# A nanobody against a mycobacterial Pleckstrin homology domain-containing protein

The surface we are looking at belongs to a bacterial Pleckstrin homology domain-containing protein from Mycobacteriaceae. It consists mainly of a strand rich in alanine and valine, the short helix before it, and the end of the C-terminal helix.

Here is the target: MAELRRDGDQLEVRLTVTEKIAGLRGNIRVPASAVAAVAVADQPLSAVAGVRAPGLHLPGRTKIGTWRHAGRKTFAVARRGVPAIRVDLVGQRYDRLVISQPDAATVAEALG

And here is the starting nanobody: EVQLVESGGGLVQAGGSLRLSCVASGIKYIPINMAWYRQPPGNERDWVATINLGGTDYADSVKGRFTVSRDNAKNTLYLQMNSLEPEDTATYYCWDYASGIWGQGTLVTVSS

Here is the predicted structure of the unmutated complex.
Amino acid sequence: MAELRRDGDQLEVRLTVTEKIAGLRGNIRVPASAVAAVAVADQPLSAVAGVRAPGLHLPGRTKIGTWRHAGRKTFAVARRGVPAIRVDLVGQRYDRLVISQPDAATVAEALG
Amino acid sequence: EVQLVESGGGLVQAGGSLRLSCVASGIKYIPINMAWYRQPPGNERDWVATINLGGTDYADSVKGRFTVSRDNAKNTLYLQMNSLEPEDTATYYCWDYASGIWGQGTLVTVSS
């Protein structure tokens, strides 16, 4: 499973090999200082708005990759039934990260 | 809807101290990147201090005198202002980068 974690002054999304292939993207690193907000999305697929550009979309089940909506970009590893950490960013390539992981609530609290 | 309410302003003698508070309400996320700005009478709104996951940062004019902090349990941002000078006279505003919302402001007047 993908993992969002803090690594010093960086926030990292570590992807599995399968997720890198599905999303056409390697691991993502952003400055910790770029994080504007954190939330837990109990409905992770709904937290990923817009059209795929590019990535894997299994409707009702999985979104992996880049989504664009209203001029905003989201990077997602969103899986039905797995709560996601939602991270809003300023001044980065992506405006939002949505990463399903079983410990989403614990990670969100640790970042807050 | 997100609302930010500043408080703690007032009249203080030069050399004195005040502590400003900004309470966030109506949020469904943890605000991480927040800032204080101030608008001196008849002037533009100037950046004062920022707090985010990377730490704190301050305008040169307030370094060593002002301290920004937060209490996430209370959804409250603070600005401790020490060694106040007449040029610190301004309306102080809280800013939440995630929502793009300003507070209504709290007036600080520093008399000589």
């Amino acid at each position: 499973m993908a993992e969002l974690r803090r690594d010093g002054d960086q926030l990292e999304v570590r992807l599995t090999v399968t997720e890198k292939i599905a999303g056409l993207r390697g691991n993502i690193r952003v400055p910790a200082s770029a994080v504007a907000a954190v939330a837990v999305a109990d409905q992770p697929l709904s937290a990923v708005a817009g059209v795929r550009a590019p990535g894997l979309h299994l409707p009702g089940r999985t979104k992996i990759g880049t989504w664009r909506h209203a001029g905003r970009k989201t990077f997602a590893v969103a899986r039905r039934g797995v709560p996601a950490i939602r991270v809003d960013l300023v001044g980065q390539r992506y405006d939002r990260l949505v990463i399903s992981q079983p410990d989403a609530a614990t990670v969100a609290e640790a970042l807050g | 809807e997100v609302q930010l309410v500043e408080s703690g302003g007032g009249l203080v003698q030069a050399g004195g101290s005040l502590r400003l508070s900004c309470v966030a309400s109506g949020i469904k996320y943890i605000p991480i990147n927040m800032a204080w700005y101030r608008q001196p009478p008849g002037n533009e709104r100037d950046w004062v201090a920022t707090i985010n996951l990377g730490g704190t940062d301050y305008a040169d004019s307030v370094k060593g005198r002002f301290t920004v902090s937060r209490d996430n349990a209370k959804n409250t941002l603070y600005l401790q202002m020490n060694s106040l000078e007449p040029e610190d006279t301004a309306t102080y505003y809280c800013w939440d980068y995630a929502s793009g919302i300003w507070g209504q402001g709290t007036l600080v007047t520093v008399s000589s």

All the structures and binding effects that follow were computed, and none was measured at the bench. Numbering runs sequentially along each chain, without an antibody scheme, and mutations always refer to the binder.

At the start, the binder's CDR1 loop lay along target Ala36 to Val38, pairing backbone with backbone. CDR2 covered target Ala32 and Ser33, while CDR3 touched target Ala36. Each design was built on the running best, initially this starting nanobody.

## 1. Lys28Met + Tyr97Asp

Lys28Met + Tyr97Asp, compared with the running best, produced looser predicted binding. Lys28 had grazed target Ala39, whereas methionine found no steady partner. Tyr97 had brushed target Ala36 and Val90, but in a different pose, aspartate formed a salt bridge with target Arg52 and hydrogen-bonded to the backbone of target His57. Those attractive contacts apparently could not replace the original arrangement.

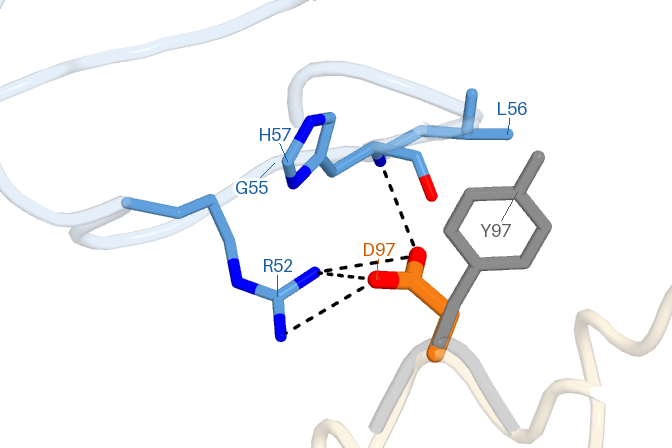
Tyr97Asp near target Arg52 and His57, with the old binder laid onto the new pose, the old side chain gray, the new one orange and target residues blue. In every panel, a dashed line is a polar contact in that particular model; the discussion ignores those that don't recur across predictions.

## 2. Tyr97Asp

When Tyr97Asp alone was introduced, predicted binding was greatly weakened. The complex no longer settled into a reliable arrangement. Tyrosine's contact with target Ala36 and Val90 had been light, but a carboxylate there would probably shed water without finding a partner.

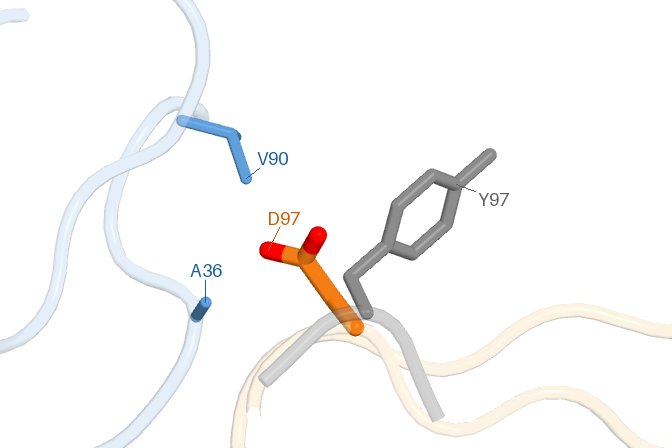
Tyr97Asp laid onto the earlier pose, beside target Ala36 and Val90.

## 3. Pro31Ala + Asn52Phe

With Pro31Ala + Asn52Phe in place, modelled binding was much weaker than for the running best. Position 31 grazed target Ala36 either way. Phenylalanine still rested on target Ser33 but could not reproduce asparagine's hydrogen bond to its backbone, and the backbone of binder Leu53 lost its bond to target Arg6. Removing proline may also have loosened CDR1.

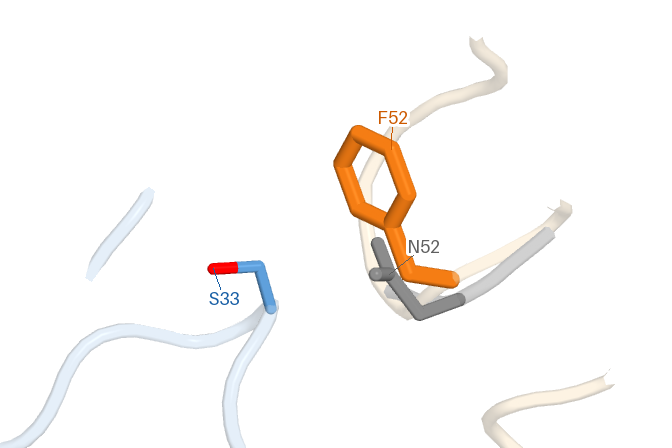
Asn52Phe beside target Ser33.

## 4. Tyr29Ser

Tyr29Ser gave far looser predicted binding, with no dependable placement of the binder. The tyrosine ring had covered target Ala37, and serine is presumably too small and polar to do that job.

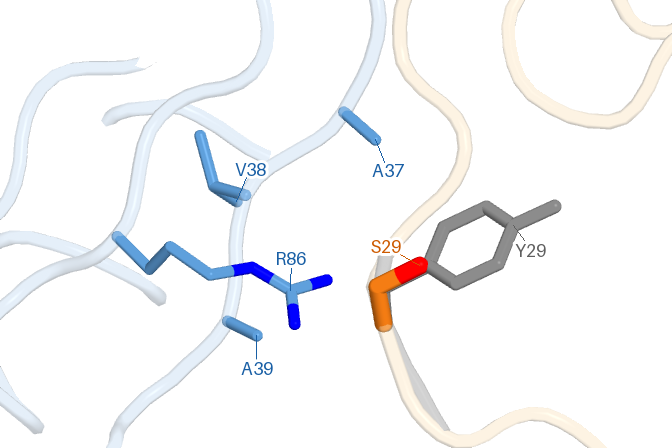
Tyr29Ser with target Ala37, Val38, Ala39 and Arg86.

## 5. Asn33Asp + Gly54Asp

Introducing Asn33Asp + Gly54Asp sharply weakened computed binding, and the pose became uncertain. Asn33 had paired with the backbone of target Ala36, while Gly54 skimmed target Ala32 and Ser33. Acids plausibly suit these uncharged surroundings poorly, though either mutation could have been responsible.

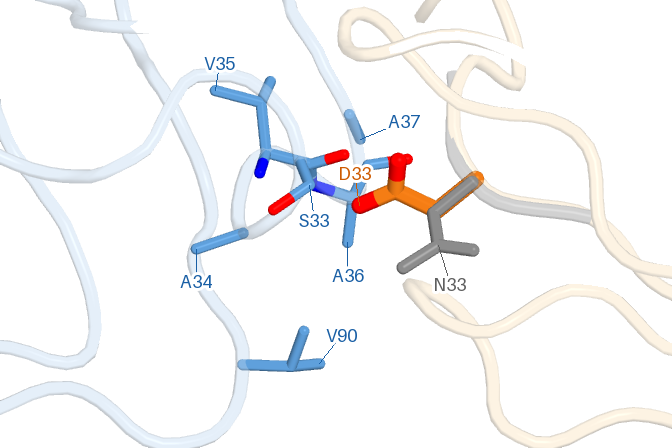
Asn33Asp laid onto the earlier pose, near target Ser33, Ala36 and Val90.

## 6. Asn33Tyr

With Asn33Tyr in place, predicted binding was stronger, and this became the running best. Tyrosine kept the backbone bond and packing with target Ala36 and also reached target Val90, against which binder Tyr97 now settled. Covering that nonpolar side chain may have contributed, although a new contact does not establish a cause.

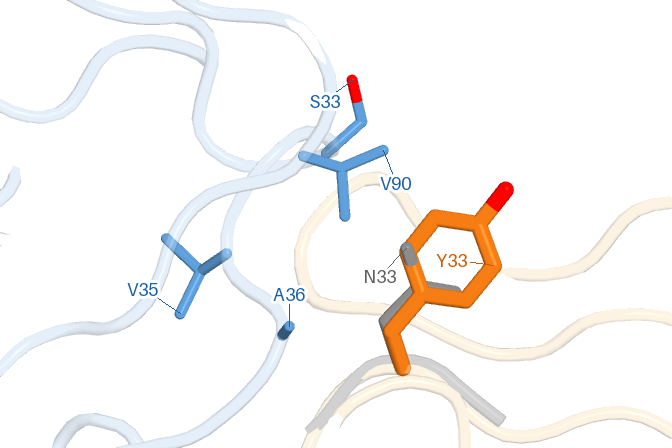
Asn33Tyr beside target Ala36 and Val90.

## 7. Asn52Ser

Asn52Ser produced looser modelled binding than the running best. Asparagine had leaned on target Ser33 and hydrogen-bonded to its backbone, whereas serine hardly reached it. The hydroxyl can donate a hydrogen bond, but here it probably fell short.

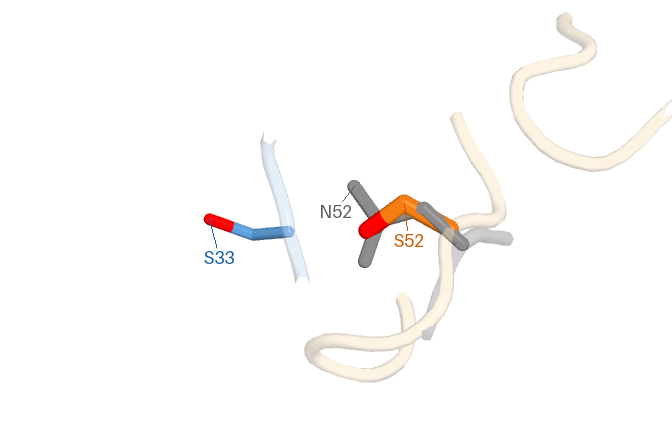
Asn52Ser next to target Ser33.

## 8. Asn52Gln

When Asn52Gln was introduced, predicted binding was greatly weakened. Glutamine carries the same amide on a longer arm, yet it only grazed target Ser33. Binder Leu53 also traded its backbone bond to target Arg6 for simple packing. Position 52 seemed to depend on reach as well as chemistry.

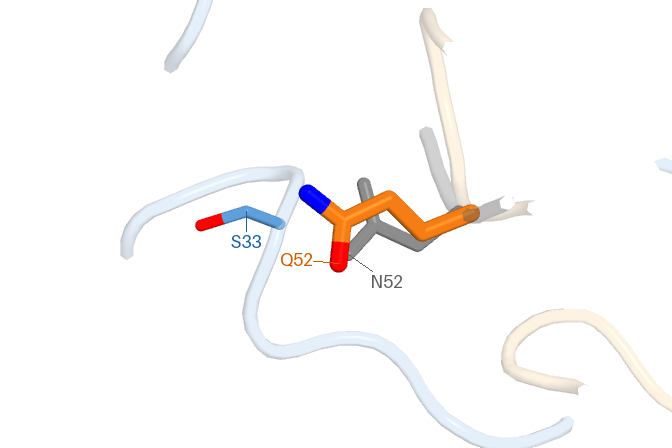
Asn52Gln next to target Ser33.

## 9. Ile30Leu + Leu53Ile

With Ile30Leu + Leu53Ile, computed binding was weaker than for the running best. Position 30 kept its backbone pairing with target Val38. Ile53 still sat against target Ala32, Val35 and Leu111, but the bond to target Arg6 disappeared. Branching nearer the backbone may fit less comfortably, though the pair prevents us from assigning blame.

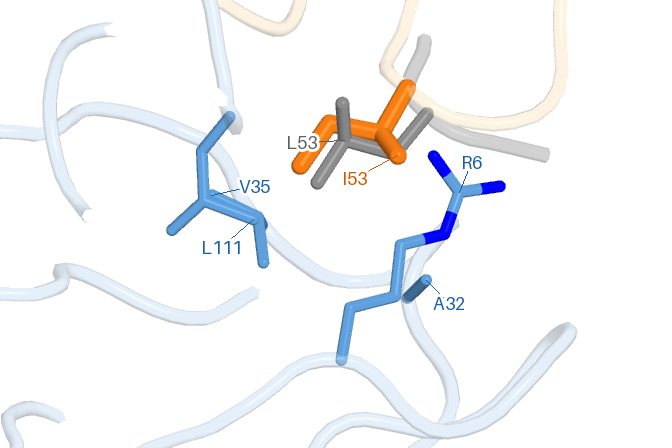
Leu53Ile among target Arg6, Ala32, Val35 and Leu111.

## 10. Tyr33Ser

Tyr33Ser produced roughly equivalent predicted binding, so Tyr33 stayed. Serine gave up the packing on target Ala36 and Val90, kept the backbone pairing, and added a hydrogen bond to the backbone of target Val35. A polar contact could apparently stand in for the ring.

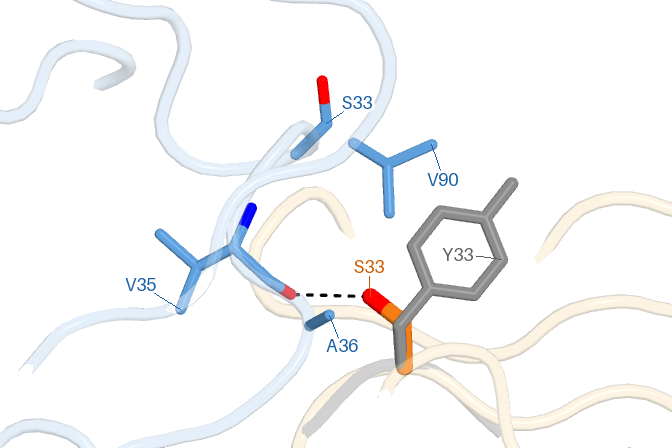
Tyr33Ser with target Val35, Ala36 and Val90.

## 11. Asn52Tyr + Ala98Phe

Introducing Asn52Tyr + Ala98Phe weakened modelled binding. Phe98 extended alanine's contact with target Ala36 to target Ala37 and Asp88. However, Tyr52 touched target Ser33 without hydrogen bonding, binder Leu53 lost its bond to target Arg6, and binder Tyr33 left target Val90. The added bulk may have disturbed the surrounding fit.

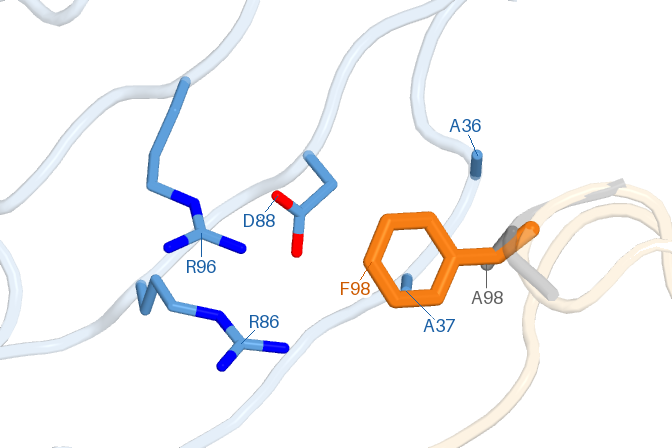
Ala98Phe near target Ala36, Ala37 and Asp88.

## 12. Leu53Val + Gly54Ala

With Leu53Val + Gly54Ala in place, predicted binding was much weaker. Valine kept target Ala32 and Val35 but lost target Leu111 and the bond to target Arg6. Ala54 made firmer contact with target Ser33 than glycine had, while binder Asn52 lost its hydrogen bond there. Valine may have underfilled the hydrophobic patch.

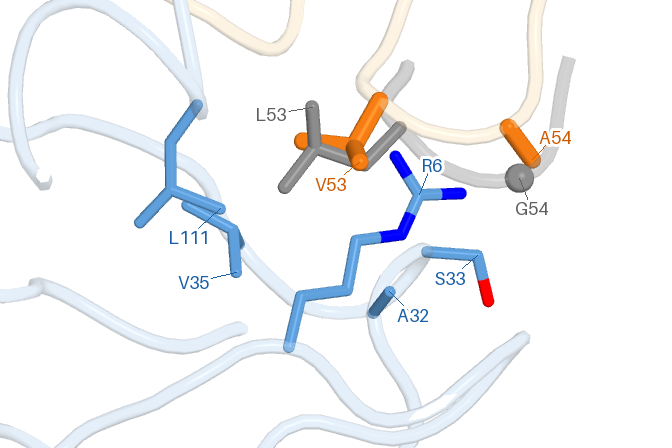
Leu53Val + Gly54Ala with target Arg6, Ala32, Ser33, Val35 and Leu111.

## 13. Tyr33Asn + Asn52His

Tyr33Asn + Asn52His gave looser computed binding than the running best. Restoring asparagine at 33 gave up target Val90 but added a hydrogen bond to the backbone of target Ser33. His52 merely rested on that serine, without asparagine's bond. Since this undid an earlier gain, histidine's own effect was unclear.

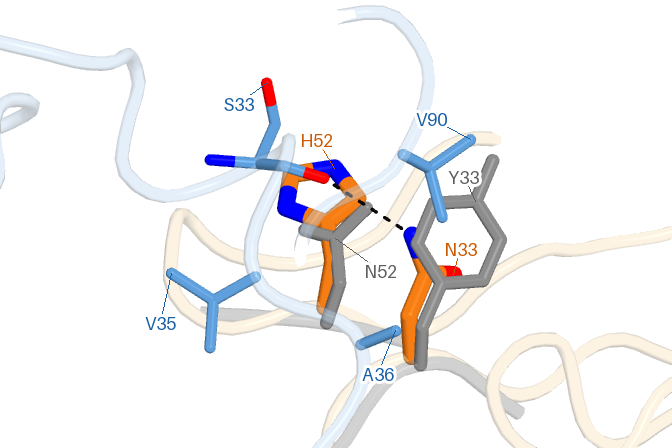
Tyr33Asn + Asn52His near target Ser33, Ala36 and Val90.

## 14. Asn52Leu + Leu53Ile

When Asn52Leu + Leu53Ile was introduced, predicted binding was weakened. Leucine resembles asparagine in size and stayed against target Ser33, but its side chain cannot hydrogen-bond. Ile53 again kept its hydrophobic neighbours and lost the bond to target Arg6. Packing alone seemed insufficient for this loop.

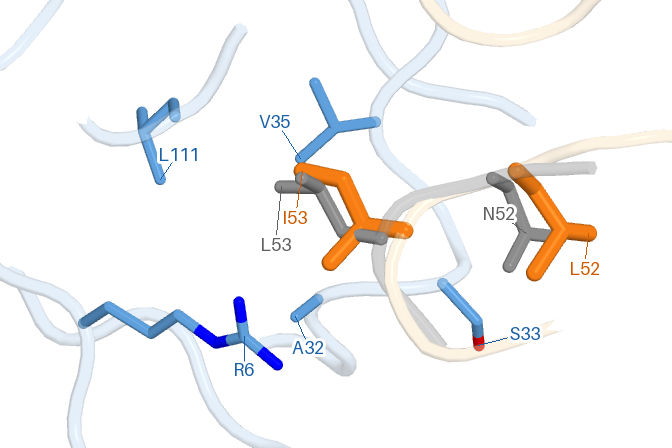
Asn52Leu + Leu53Ile with target Arg6, Ser33, Val35 and Leu111.

## 15. Tyr97Glu

With Tyr97Glu, modelled binding was far weaker, and no convincing pose emerged. Tyrosine had been lying against target Val90. Glutamate fared like the shorter aspartate, suggesting that negative charge, loss of the ring, or both were costly.

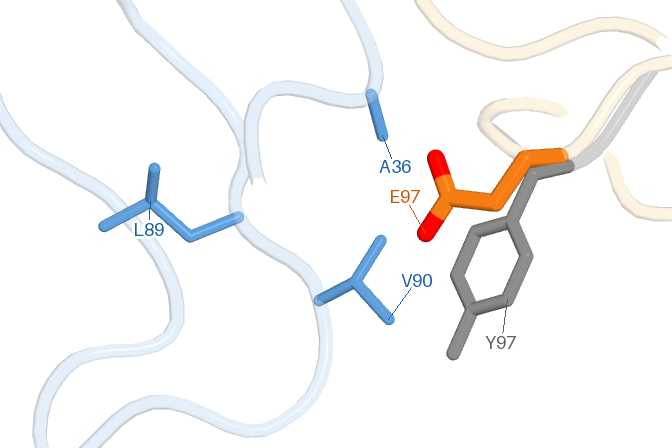
Tyr97Glu laid onto the earlier pose, near target Ala36, Leu89 and Val90.

## 16. Ile32Leu + Ser99Ala

Ile32Leu + Ser99Ala produced tighter predicted binding and became the running best. Position 99 had no lasting target contact before or after. Leu32 kept target Val35, Val38 and the backbone bond to target Ala36, but no longer packed on target Ala36 or Ala37. Binder Ile30 gained target Val38 and Gly112, while binder Tyr33 lost its backbone bond and binder Leu53 left target Leu111. CDR1 may have seated better, but these mixed changes do not clearly explain the gain.

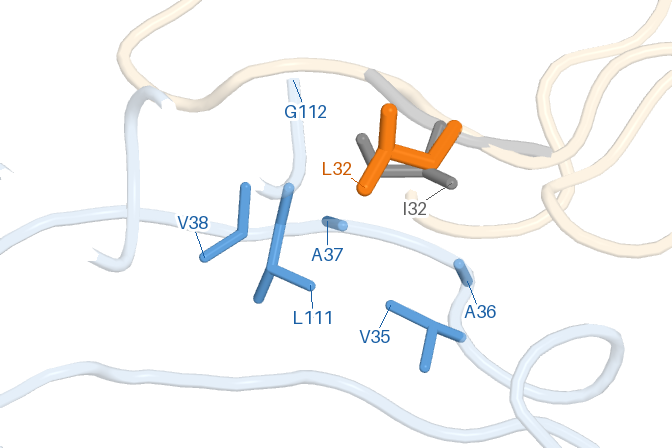
Ile32Leu with target Val35, Val38, Leu111 and Gly112.

## 17. Leu53Ser + Ala98Leu

Introducing Leu53Ser + Ala98Leu greatly weakened computed binding. Ser53 kept target Ala32 and the backbone bond to target Arg6 but lost target Val35. Leu98 exchanged target Ala36 for target Ala37 and Asp88. CDR1 gained some contacts, but these apparently could not offset a polar residue in the hydrophobic patch, extra bulk at 98, or both.

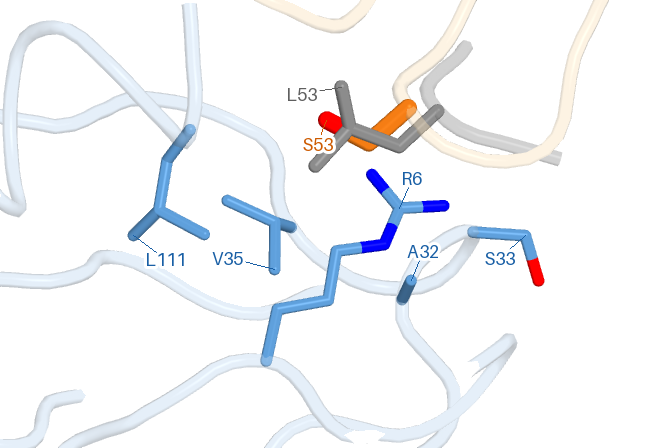
Leu53Ser among target Arg6, Ala32, Val35 and Leu111.

## 18. Tyr33Lys + Gly54Ala

With Tyr33Lys + Gly54Ala in place, predicted binding was stronger, and both mutations were carried forward. Lysine surrendered the ring's packing on target Ala36 and Val90, restored backbone pairing with target Ala36, and hydrogen-bonded to the backbone of target Ser33. Ala54 nestled against that serine, and binder Leu32 gained target Ala37. Binder Asn52 lost its hydrogen bond, so that bond was dispensable here, perhaps because lysine supplied a substitute. Neither mutation can take the credit alone.

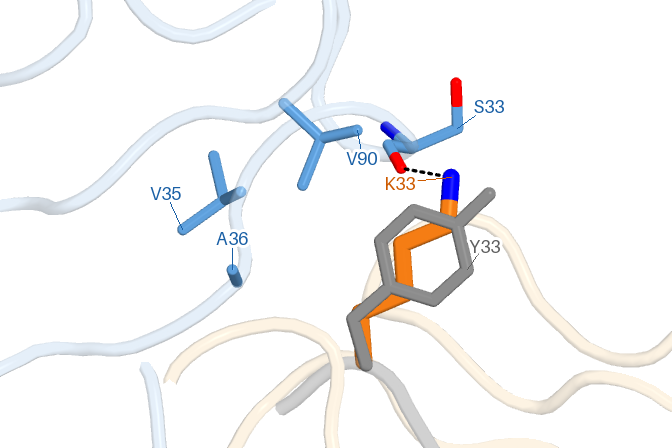
Tyr33Lys near target Ser33, Val35 and Ala36.

## 19. Leu53Ile + Tyr97Asn

Leu53Ile + Tyr97Asn produced looser modelled binding than the running best. This time isoleucine kept the bond to target Arg6 along with the hydrophobic contacts. Asn97 only brushed target Val90, where tyrosine had packed, and binder Ile30 lost target Gly112. Losing the ring is a plausible cause, though isoleucine may have contributed.

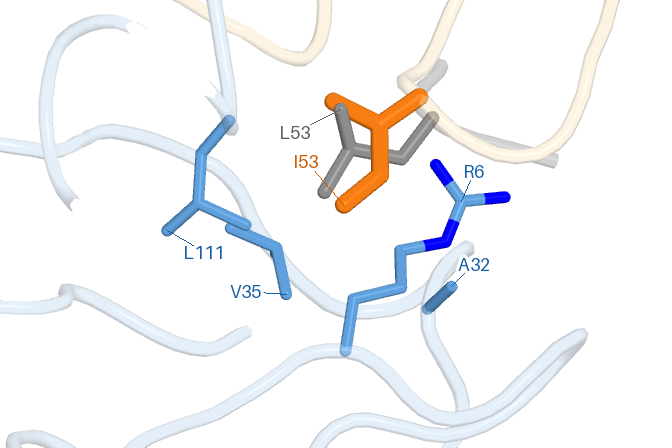
Leu53Ile beside target Arg6, Ala32, Val35 and Leu111.

## What the target asks of a binder

The overall best was design 18, which differed from the start by Ile32Leu + Asn33Lys + Gly54Ala + Ser99Ala. It had a confidently modelled interface and far stronger predicted binding than the starting nanobody.

Its sequence was: EVQLVESGGGLVQAGGSLRLSCVASGIKYIPLKMAWYRQPPGNERDWVATINLAGTDYADSVKGRFTVSRDNAKNTLYLQMNSLEPEDTATYYCWDYAAGIWGQGTLVTVSS

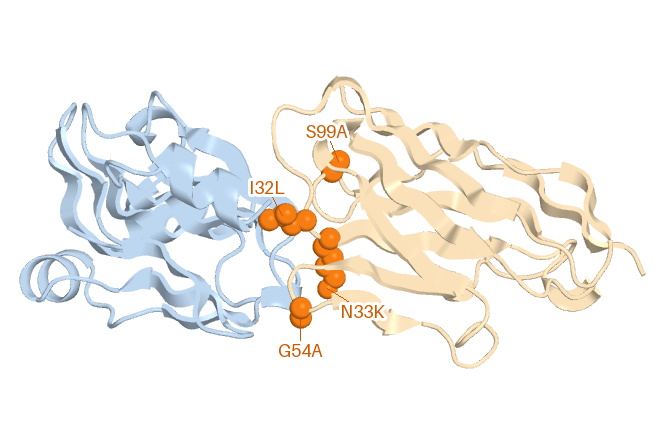
The final complex, with the target pale blue, the binder pale orange and side chains that differ from the start as orange spheres.

The predictions favor backbone pairing along target Ala36 to Val38, surrounded by well-fitted hydrophobic side chains. Binder Ile30 and Leu32 provided that pairing and covered target Val38, with Leu32 and Leu53 sharing target Val35 and Leu111. Tyrosines suited binder positions 29 and 97, over target Ala37 and Val90 respectively. At the edges, the backbone of binder Leu53 bonded to target Arg6, and framework Asn72 to target Gly112.

Around target Ser33, the predictions favor asparagine at binder position 52, with lysine at 33 and alanine at 54 as a pair. Position 33 was accommodating, since tyrosine and serine performed comparably.

They discourage acids at 97, the aspartate pair at 33 and 54, serine at 29, and every tested replacement of Asn52. Designs that replaced Leu53 or enlarged Ala98 also fell behind, although always with another mutation present, so keeping leucine and alanine there is the more tentative advice.